The target is a PIN domain-containing protein from Euryarchaeota.

Target sequence: MIFIDASFFIAASIKKDQWHTRVLEILPEVTKQDKMTSIVVLSEAVTMVGSLAGGKMGARLYNYIIDNHEVKFVDKDLSTQAMNFFLKYDGVLSFADSVSLELMKQGKVDTIASFDSDFDKVEGIVRIH

Starting nanobody binder, numbered sequentially along the chain: QVQLQESGGGLVQPGGSLRLSCAASGFTFSDSIMSWVRQAPGEGREWVSSIMPGDNKAYYADSVKGRFTIARDNVKNTLYLLMDSLKSDDTAVYYCAKVAEYNGIIEPYMYWGQGTQVTVSS

Folding the sequences together gives this model.
């Protein structure tokens, strides 16, 4: 199981993204695994792709994520628990990143596909980039 | 149904050359991102090269840059890898791969062929 971050979805969707071709390079590693993400990641990725490439492309990404990932939804208890990571890293990791880390902890997932180097500050996870 | 069949592997001396071919069917080849991936014995799969549809822009791993050339023939639906200046470190099974896409989005999936063995031995 691998957690997929918003930066990966954006890079995979946007040809002009600086990481677009890097997605191709890491595909052999990512393709081996079942994939999870969150509604918060989905919100960020779809909004950004919609802003950059239009509503139709954003909607395509939405359908792709929903159909091909285990998408975790966030309730009050999960968001409260995620604040432990937010405080631990003194807000360097966003709320969205903190939710991702809490979901990875609860799911015992140690690997994240992300082009955000802030995840390298987190012990016990491996970032594929 | 995606079908990929590699050929052209074999035994070659260091410094030698080979041309790998991949016959493709079951999808629109000219619209697809195509890749070569290799796997040495006991190792993970290593990306070698990709070629974009349309402009045929090509990308290479640092380990093969300047020695290998990826090419496609959209009339014959065939992907090629031209390998020059072969080294013992190039010994691997070479796979032709189609990058999966969902309406222009790169999916984290590849469709693989059976592979062709390349052995570089003195």
């Amino acid at each position: 199981m691998i957690f997929i971050d918003a930066s990966f979805f954006i890079a995979a969707s946007i040809k002009k993204d600086q990481w677009h071709t890097r997605v191709l390079e890491i595909l052999p590693e990512v393709t081996k695994q079942d994939k999870m993400t969150s509604i918060v990641v989905l919100s960020e990725a779809v909004t950004m792709v919609g802003s950059l490439a239009g509503g139709k492309m954003g909607a395509r990404l939405y359908n792709y994520i929903i159909d091909n990932h285990e998408v975790k939804f966030v309730d009050k208890d999960l968001s409260t628990q995620a604040m432990n990571f937010f405080l631990k890293y003194d807000g360097v990791l966003s709320f969205a990143d903190s939710v991702s880390l809490e979901l990875m902890k609860q799911g015992k997932v140690d690997t994240i596909a992300s082009f955000d180097s802030d995840f390298d500050k987190v012990e016990g996870i491996v970032r594929i980039h | 149904q995606v079908q990929l069949q590699e050929s052209g592997g074999g035994l070659v001396q260091p410094g030698g050359s080979l041309r790998l071919s991949c016959a493709a069917s079951g999808f629109t080849f000219s619209d697809s991102i195509m890749s070569w991936v290799r796997q040495a014995p006991g190792e993970g799969r290593e990306w070698v090269s990709s070629i974009m549809p349309g402009d045929n822009k090509a990308y290479y791993a640092d380990s093969v840059k300047g020695r290998f050339t990826i090419a496609r023939d959209n009339v014959k639906n065939t992907l090629y890898l031209l390998m020059d200046s072969l080294k013992s470190d190039d010994t691997a099974v070479y796979y032709c791969a189609k990058v999966a896409e969902y309406n222009g989005i790169i999916e984290p999936y590849m469709y693989w062929g059976q592979g062709t063995q390349v052995t570089v031995s003195s």

Every structure and every effect on binding described here comes from computation, not from experiment.

## Round 1: Y109K

Binder Y109, in the CDR3 loop, only grazes target L27 and T31. Introducing Y109K raises the predicted affinity, and the swap is kept.

The lysine grazes the same residues, so the contacts do not explain the gain. A charged side chain may simply suit this peripheral position better than an aromatic ring.

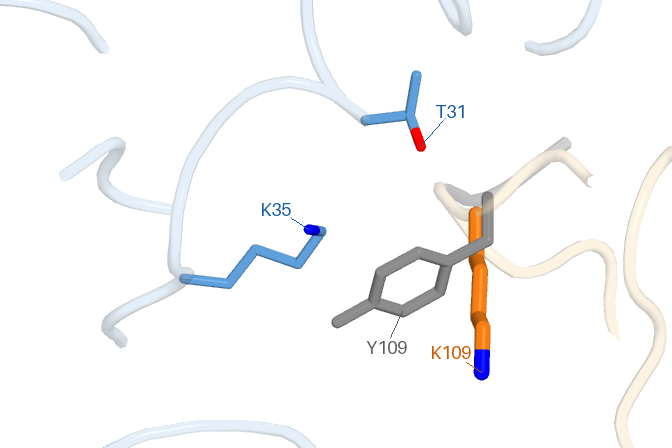
Y109K beside target T31 and K35, with the old side chain gray, the new one orange and target residues blue. Only one of the repeated predictions is pictured each time, with dashes for its possible hydrogen bonds; only those that persist from model to model count as bonds in the text.

## Round 2: K57A+N103Y

Binder K57, in CDR2, has no lasting contact with the target, while N103, in CDR3, rests against target R60. The bottom line on K57A+N103Y is improved predicted binding, and both swaps carry forward.

A57 makes no lasting contact either, and Y103 still meets R60. Elsewhere, binder Y102 and M110 lose their packing against target N63 and T31, respectively. A tyrosine ring offers arginine a broad surface to lie against, which may help, but neither swap can be credited alone.

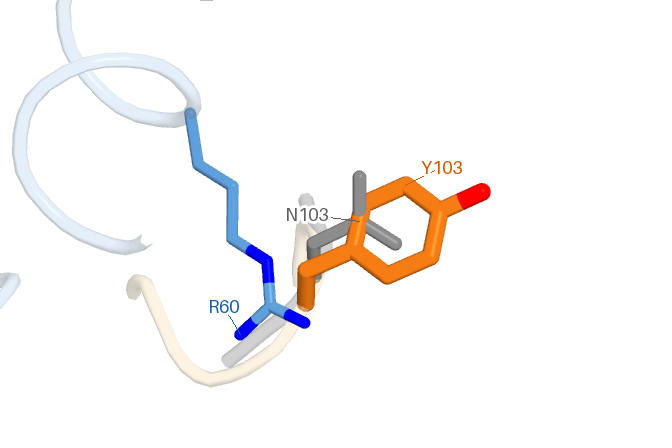
N103Y beside target R60.

## Round 3: Y102F+G104N

In CDR3, Y102 lies against target R60 and Y64, and G104 skims target A12, S13 and M57. With Y102F+G104N, predicted binding worsens sharply, and the pair is dropped.

The variant cannot be placed reliably on the target, so there are no new contacts to read. The lost hydroxyl, the added side chain at 104, or both could be responsible.

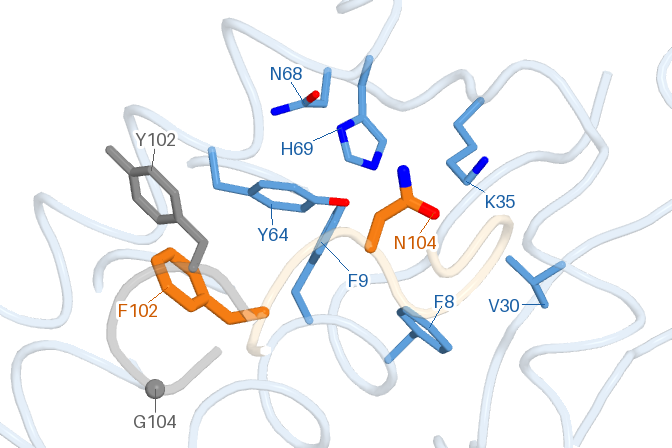
Y102F+G104N laid onto the earlier design's pose, with target F8, F9, V30, K35, Y64, N68 and H69.

## Round 4: S50Y+K109F

Binder S50, in CDR2, lightly touches target L24, and binder K109 brushes target T31. Under S50Y+K109F, modelled binding falls far below that of the best design so far, and neither swap stays.

No dependable binding pose emerges. Both swaps put large rings at positions with little contact, but their effects cannot be separated.

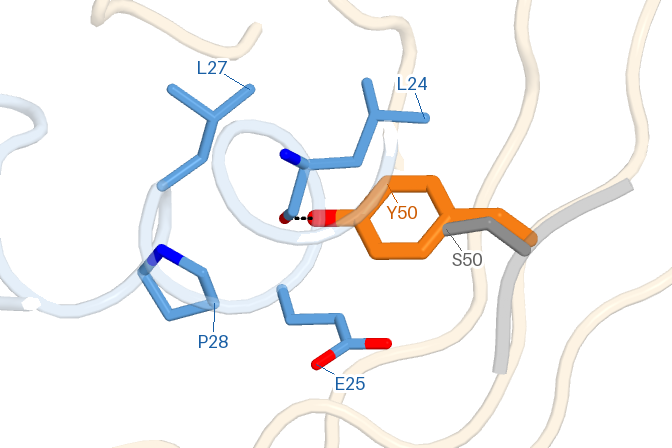
S50Y with target L24, E25, L27 and P28.

## Round 5: I33L

Binder I33, in CDR1, sits against L24 on a target helix. Were the binder to take on I33L, the expected result would be a large loss of binding, so isoleucine stays.

The variant's position on the target is uncertain. Leucine matches isoleucine in size but branches farther from the backbone, which suggests that shape matters here, either for meeting L24 or for supporting the binder's loops.

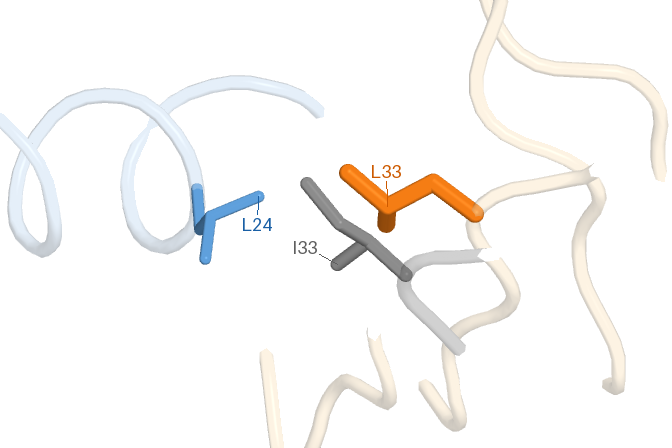
I33L beside target L24.

## Round 6: Y102L

The ring of binder Y102 leans on target R60 and Y64. The computed verdict on Y102L is that it strongly destabilizes binding, and it is discarded.

Without a trustworthy pose, the cause is a guess. Leucine is hydrophobic, but it lacks the flat face and hydroxyl that tyrosine can offer these neighbors.

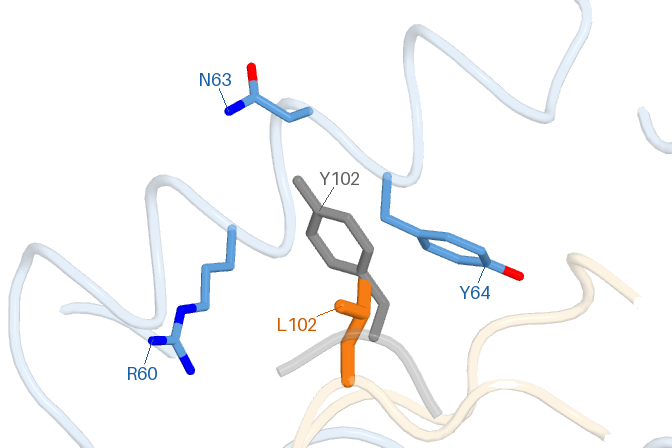
Y102L with target R60, N63 and Y64.

## Round 7: G104P+P108R

Binder G104 skims target A12, S13 and M57. P108, also in CDR3, nestles among target F8, V30, K35 and Y64 and has a backbone hydrogen bond to T31. Introducing G104P+P108R greatly lowers the predicted affinity, and both swaps are dropped.

The complex has no reliable arrangement. Proline could restrict a bend that glycine allows, and arginine brings charge to a largely nonpolar site. Either might account for the loss.

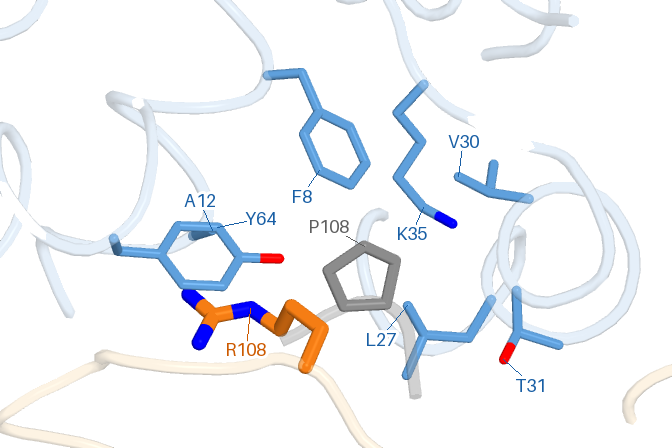
P108R laid onto the earlier design's pose, with target F8, A12, L27, V30, T31, K35 and Y64.

## Round 8: G104Y

Binder G104, in faint contact with target A12, S13 and M57, now changes alone. The upshot of G104Y is much poorer predicted binding, so glycine remains.

No convincing pose is found. A residue can matter despite touching little: the loop probably needs glycine's small size or backbone freedom.

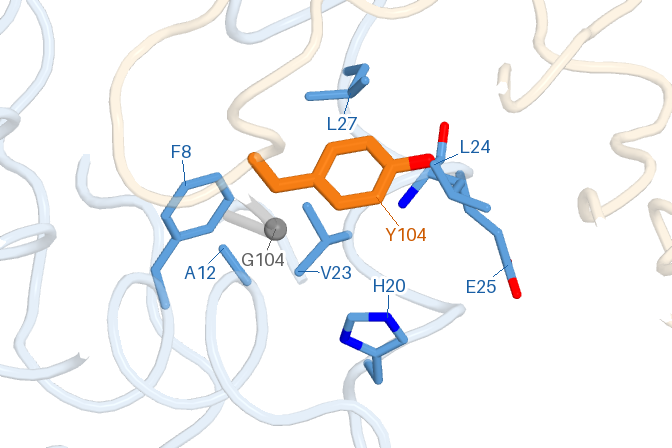
G104Y laid onto the earlier design's pose, with target F8, A12, H20, V23, L24, E25 and L27.

## Round 9: Y102T

Binder Y102 spans target R60 and Y64. With Y102T, modelled binding worsens, and the swap is set aside.

Threonine keeps the contact with Y64 but loses R60. It appears too short to cover both residues, which lie about a helical turn apart.

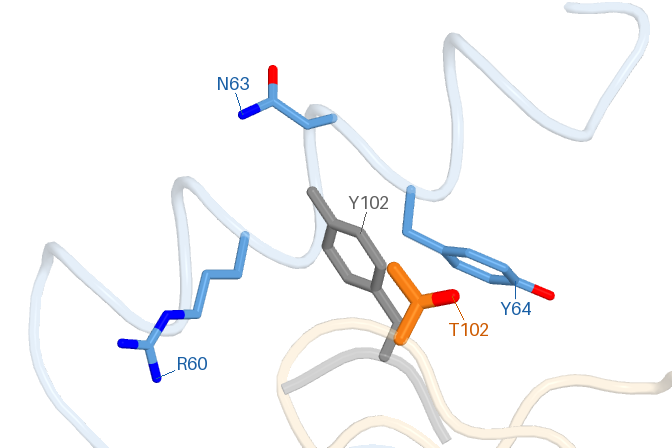
Y102T with target R60, N63 and Y64.

## Round 10: P108F

Binder P108 contacts target F8, V30, K35 and Y64, with a backbone hydrogen bond to T31. Under P108F, predicted binding improves greatly over the best design so far, and the swap is kept.

Phenylalanine retains F8, K35 and Y64, gives up V30, and reaches target I4, F9, A12, V23 and L27. Its backbone hydrogen bonds go to K35 and Y64 instead of T31. Elsewhere, binder Y102 gains target N63, while target T31 gains a backbone hydrogen bond with binder M110 and a contact with framework W112. The ring likely fills a hydrophobic pocket that proline only partly occupies.

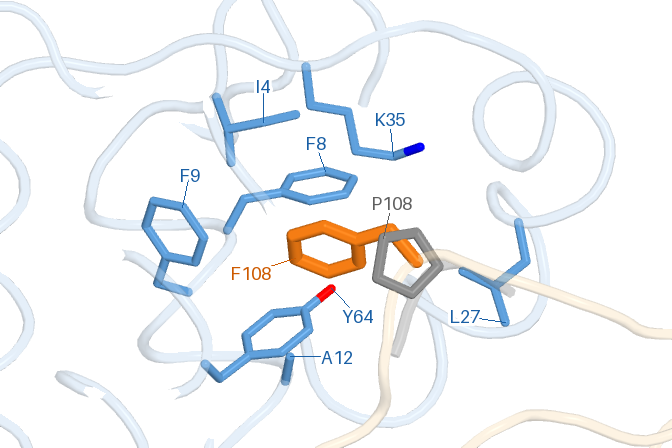
P108F with target I4, F8, F9, A12, L27, K35 and Y64.

## Round 11: F108R

Binder F108 is surrounded by target residues including I4, F8, F9, L27 and Y64. Were the binder to adopt F108R, a large loss of binding would be expected, so phenylalanine stays.

The variant settles into no credible pose. Burying a positive charge among nonpolar side chains, close to target K35, is probably costly. The same cost may contribute in round 7.

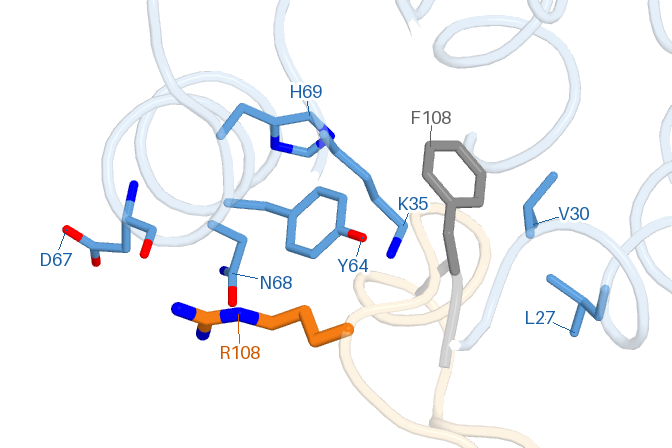
F108R laid onto the earlier design's pose, with target L27, V30, K35, Y64, D67, N68 and H69.

## Round 12: M110L

Binder M110, in CDR3, lies against target L27 and P28 and has a backbone hydrogen bond to T31. The verdict on M110L is neutral for predicted binding, and methionine is retained.

Leucine preserves these contacts, and binder Y103 gains a backbone hydrogen bond to target R60 without a clear benefit. Unlike position 33, this one seems to accept a similar hydrophobic side chain.

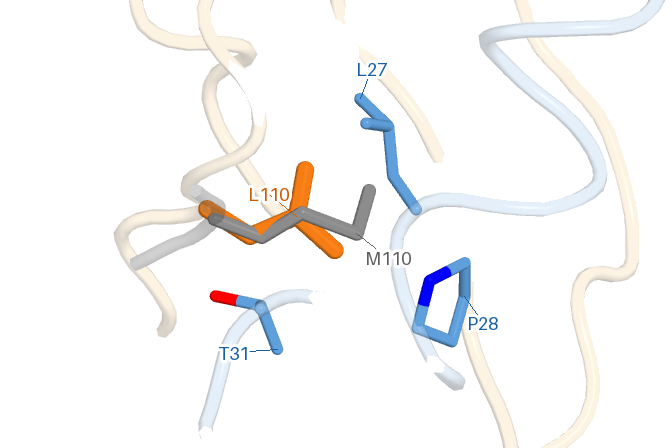
M110L with target L27, P28 and T31.

## Round 13: E107Y+K109S

In CDR3, E107 rests on target Y64, and K109 grazes target L27 and T31. Introducing E107Y+K109S reduces the predicted affinity, and the pair is dropped.

Both new residues keep the old partners, but their neighbors' contacts change. Binder F108 gains target V30, Y102 loses target N63 and Y64, and I105 loses target A12. The loop may sit less snugly, though which swap is responsible is unknown.

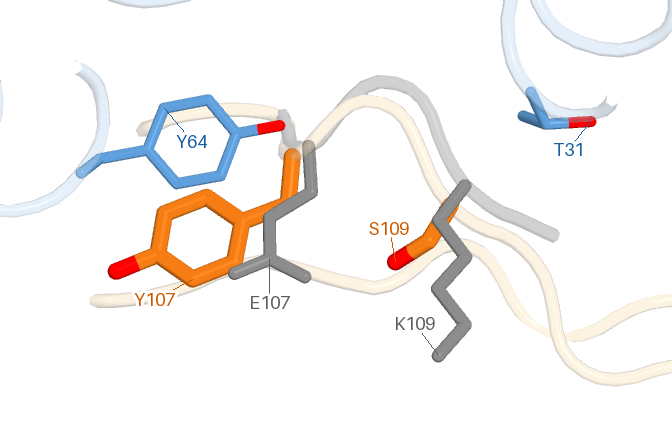
E107Y+K109S with target T31 and Y64.

## Round 14: Y103T+I105T

Binder Y103 touches target R60, while I105, also in CDR3, fits among target A12, S13, M57, R60 and L61. The bottom line on Y103T+I105T is far poorer computed binding, and neither swap is kept.

T103 still meets R60. T105 keeps A12 and S13 and forms a hydrogen bond to S13, but loses M57, R60 and L61. Binder F108 also loses target V23. The new hydrogen bond plausibly cannot repay the lost packing, although the swap at 103 may share the blame.

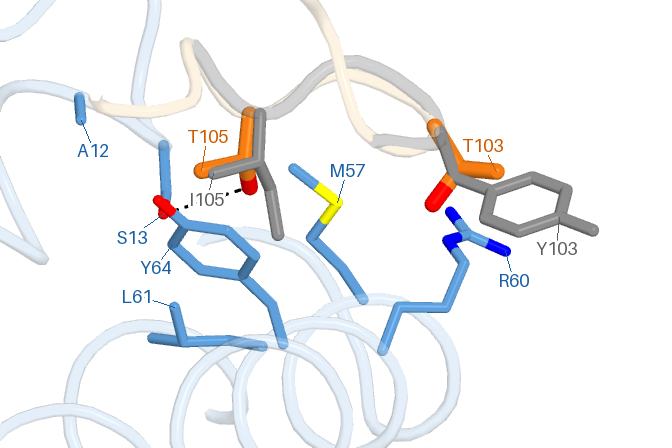
Y103T+I105T with target A12, S13, M57, R60, L61 and Y64.

## Round 15: S50Y+Y103L

Binder S50 just reaches target L24, and binder Y103 lies against target R60. With S50Y+Y103L, predicted binding deteriorates steeply against the best design so far, which stays unchanged.

Y50 makes fuller contact with L24, and L103 keeps R60 and adds a backbone hydrogen bond to it. Binder I106, however, loses target V23. These changes do not readily explain so large a drop. S50Y also appears in round 4, which hints at crowding, but it is never tested alone.

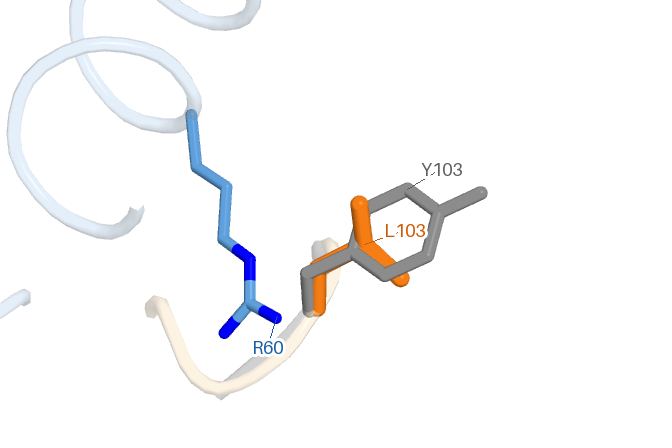
Y103L beside target R60.

## Round 16: G104R

Binder G104 now skims only target A12 and S13. With G104R, modelled binding becomes much worse, and the swap is discarded.

The arginine lands near target K15, where like charges may repel. Since uncharged tyrosine also fares badly here, losing glycine's compactness or flexibility is likely the broader problem.

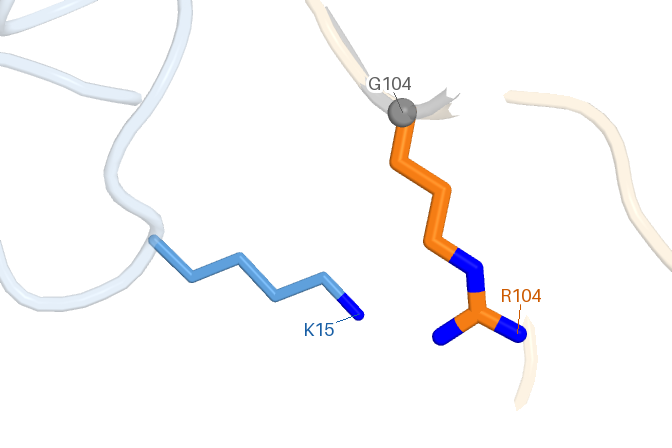
G104R beside target K15.

## Round 17: K109N

Binder K109 makes glancing contact with target L27 and T31. Were the binder to take on K109N, predicted binding would be about the same, so lysine stays.

Asparagine forms a hydrogen bond to T31. At the edge of an interface, such a bond may merely replace one with water and bring little net gain.

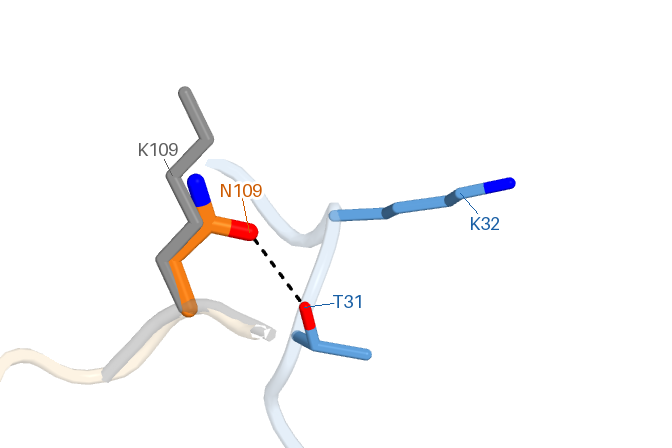
K109N with target T31 and K32.

## The resulting design

The best design overall carries K57A+N103Y+P108F+Y109K. It is predicted to bind far better than the starting nanobody, and its interface is modelled with confidence.

Final sequence: QVQLQESGGGLVQPGGSLRLSCAASGFTFSDSIMSWVRQAPGEGREWVSSIMPGDNAAYYADSVKGRFTIARDNVKNTLYLLMDSLKSDDTAVYYCAKVAEYYGIIEFKMYWGQGTQVTVSS

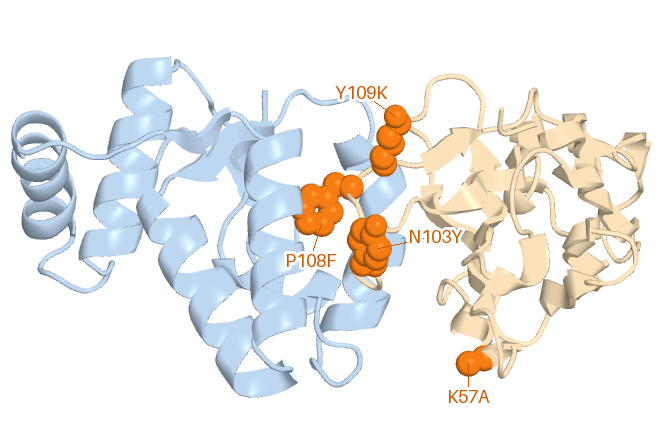
The whole final complex, with the target pale blue, the binder pale orange and the side chains changed from the start as orange spheres.

## What this target wants from a binder

The predictions favor a hydrophobic interface carried mainly by CDR3. The clearest gain comes from phenylalanine at binder position 108, in the pocket around target I4, F8, F9 and L27. Tyrosine is favored at 102, spanning target R60 and Y64, along with glycine at 104 and isoleucine at 33, against target L24.

A nonpolar side chain at 105, reaching target M57 and L61, and tyrosine at 103 also look preferable, though that evidence comes from paired swaps. Binder I106, never varied, adds packing and a backbone hydrogen bond to target A12. Position 110 accepts methionine or leucine, and 109 accepts lysine or asparagine.

The predictions argue against arginine at 108, replacing G104, leucine or threonine at 102, and even the modest I33L. More tentatively, they disfavor tyrosine at 50 and threonine at 105. Across these rounds, they reward filling the hydrophobic pocket while preserving the surrounding contacts more than they reward an extra hydrogen bond.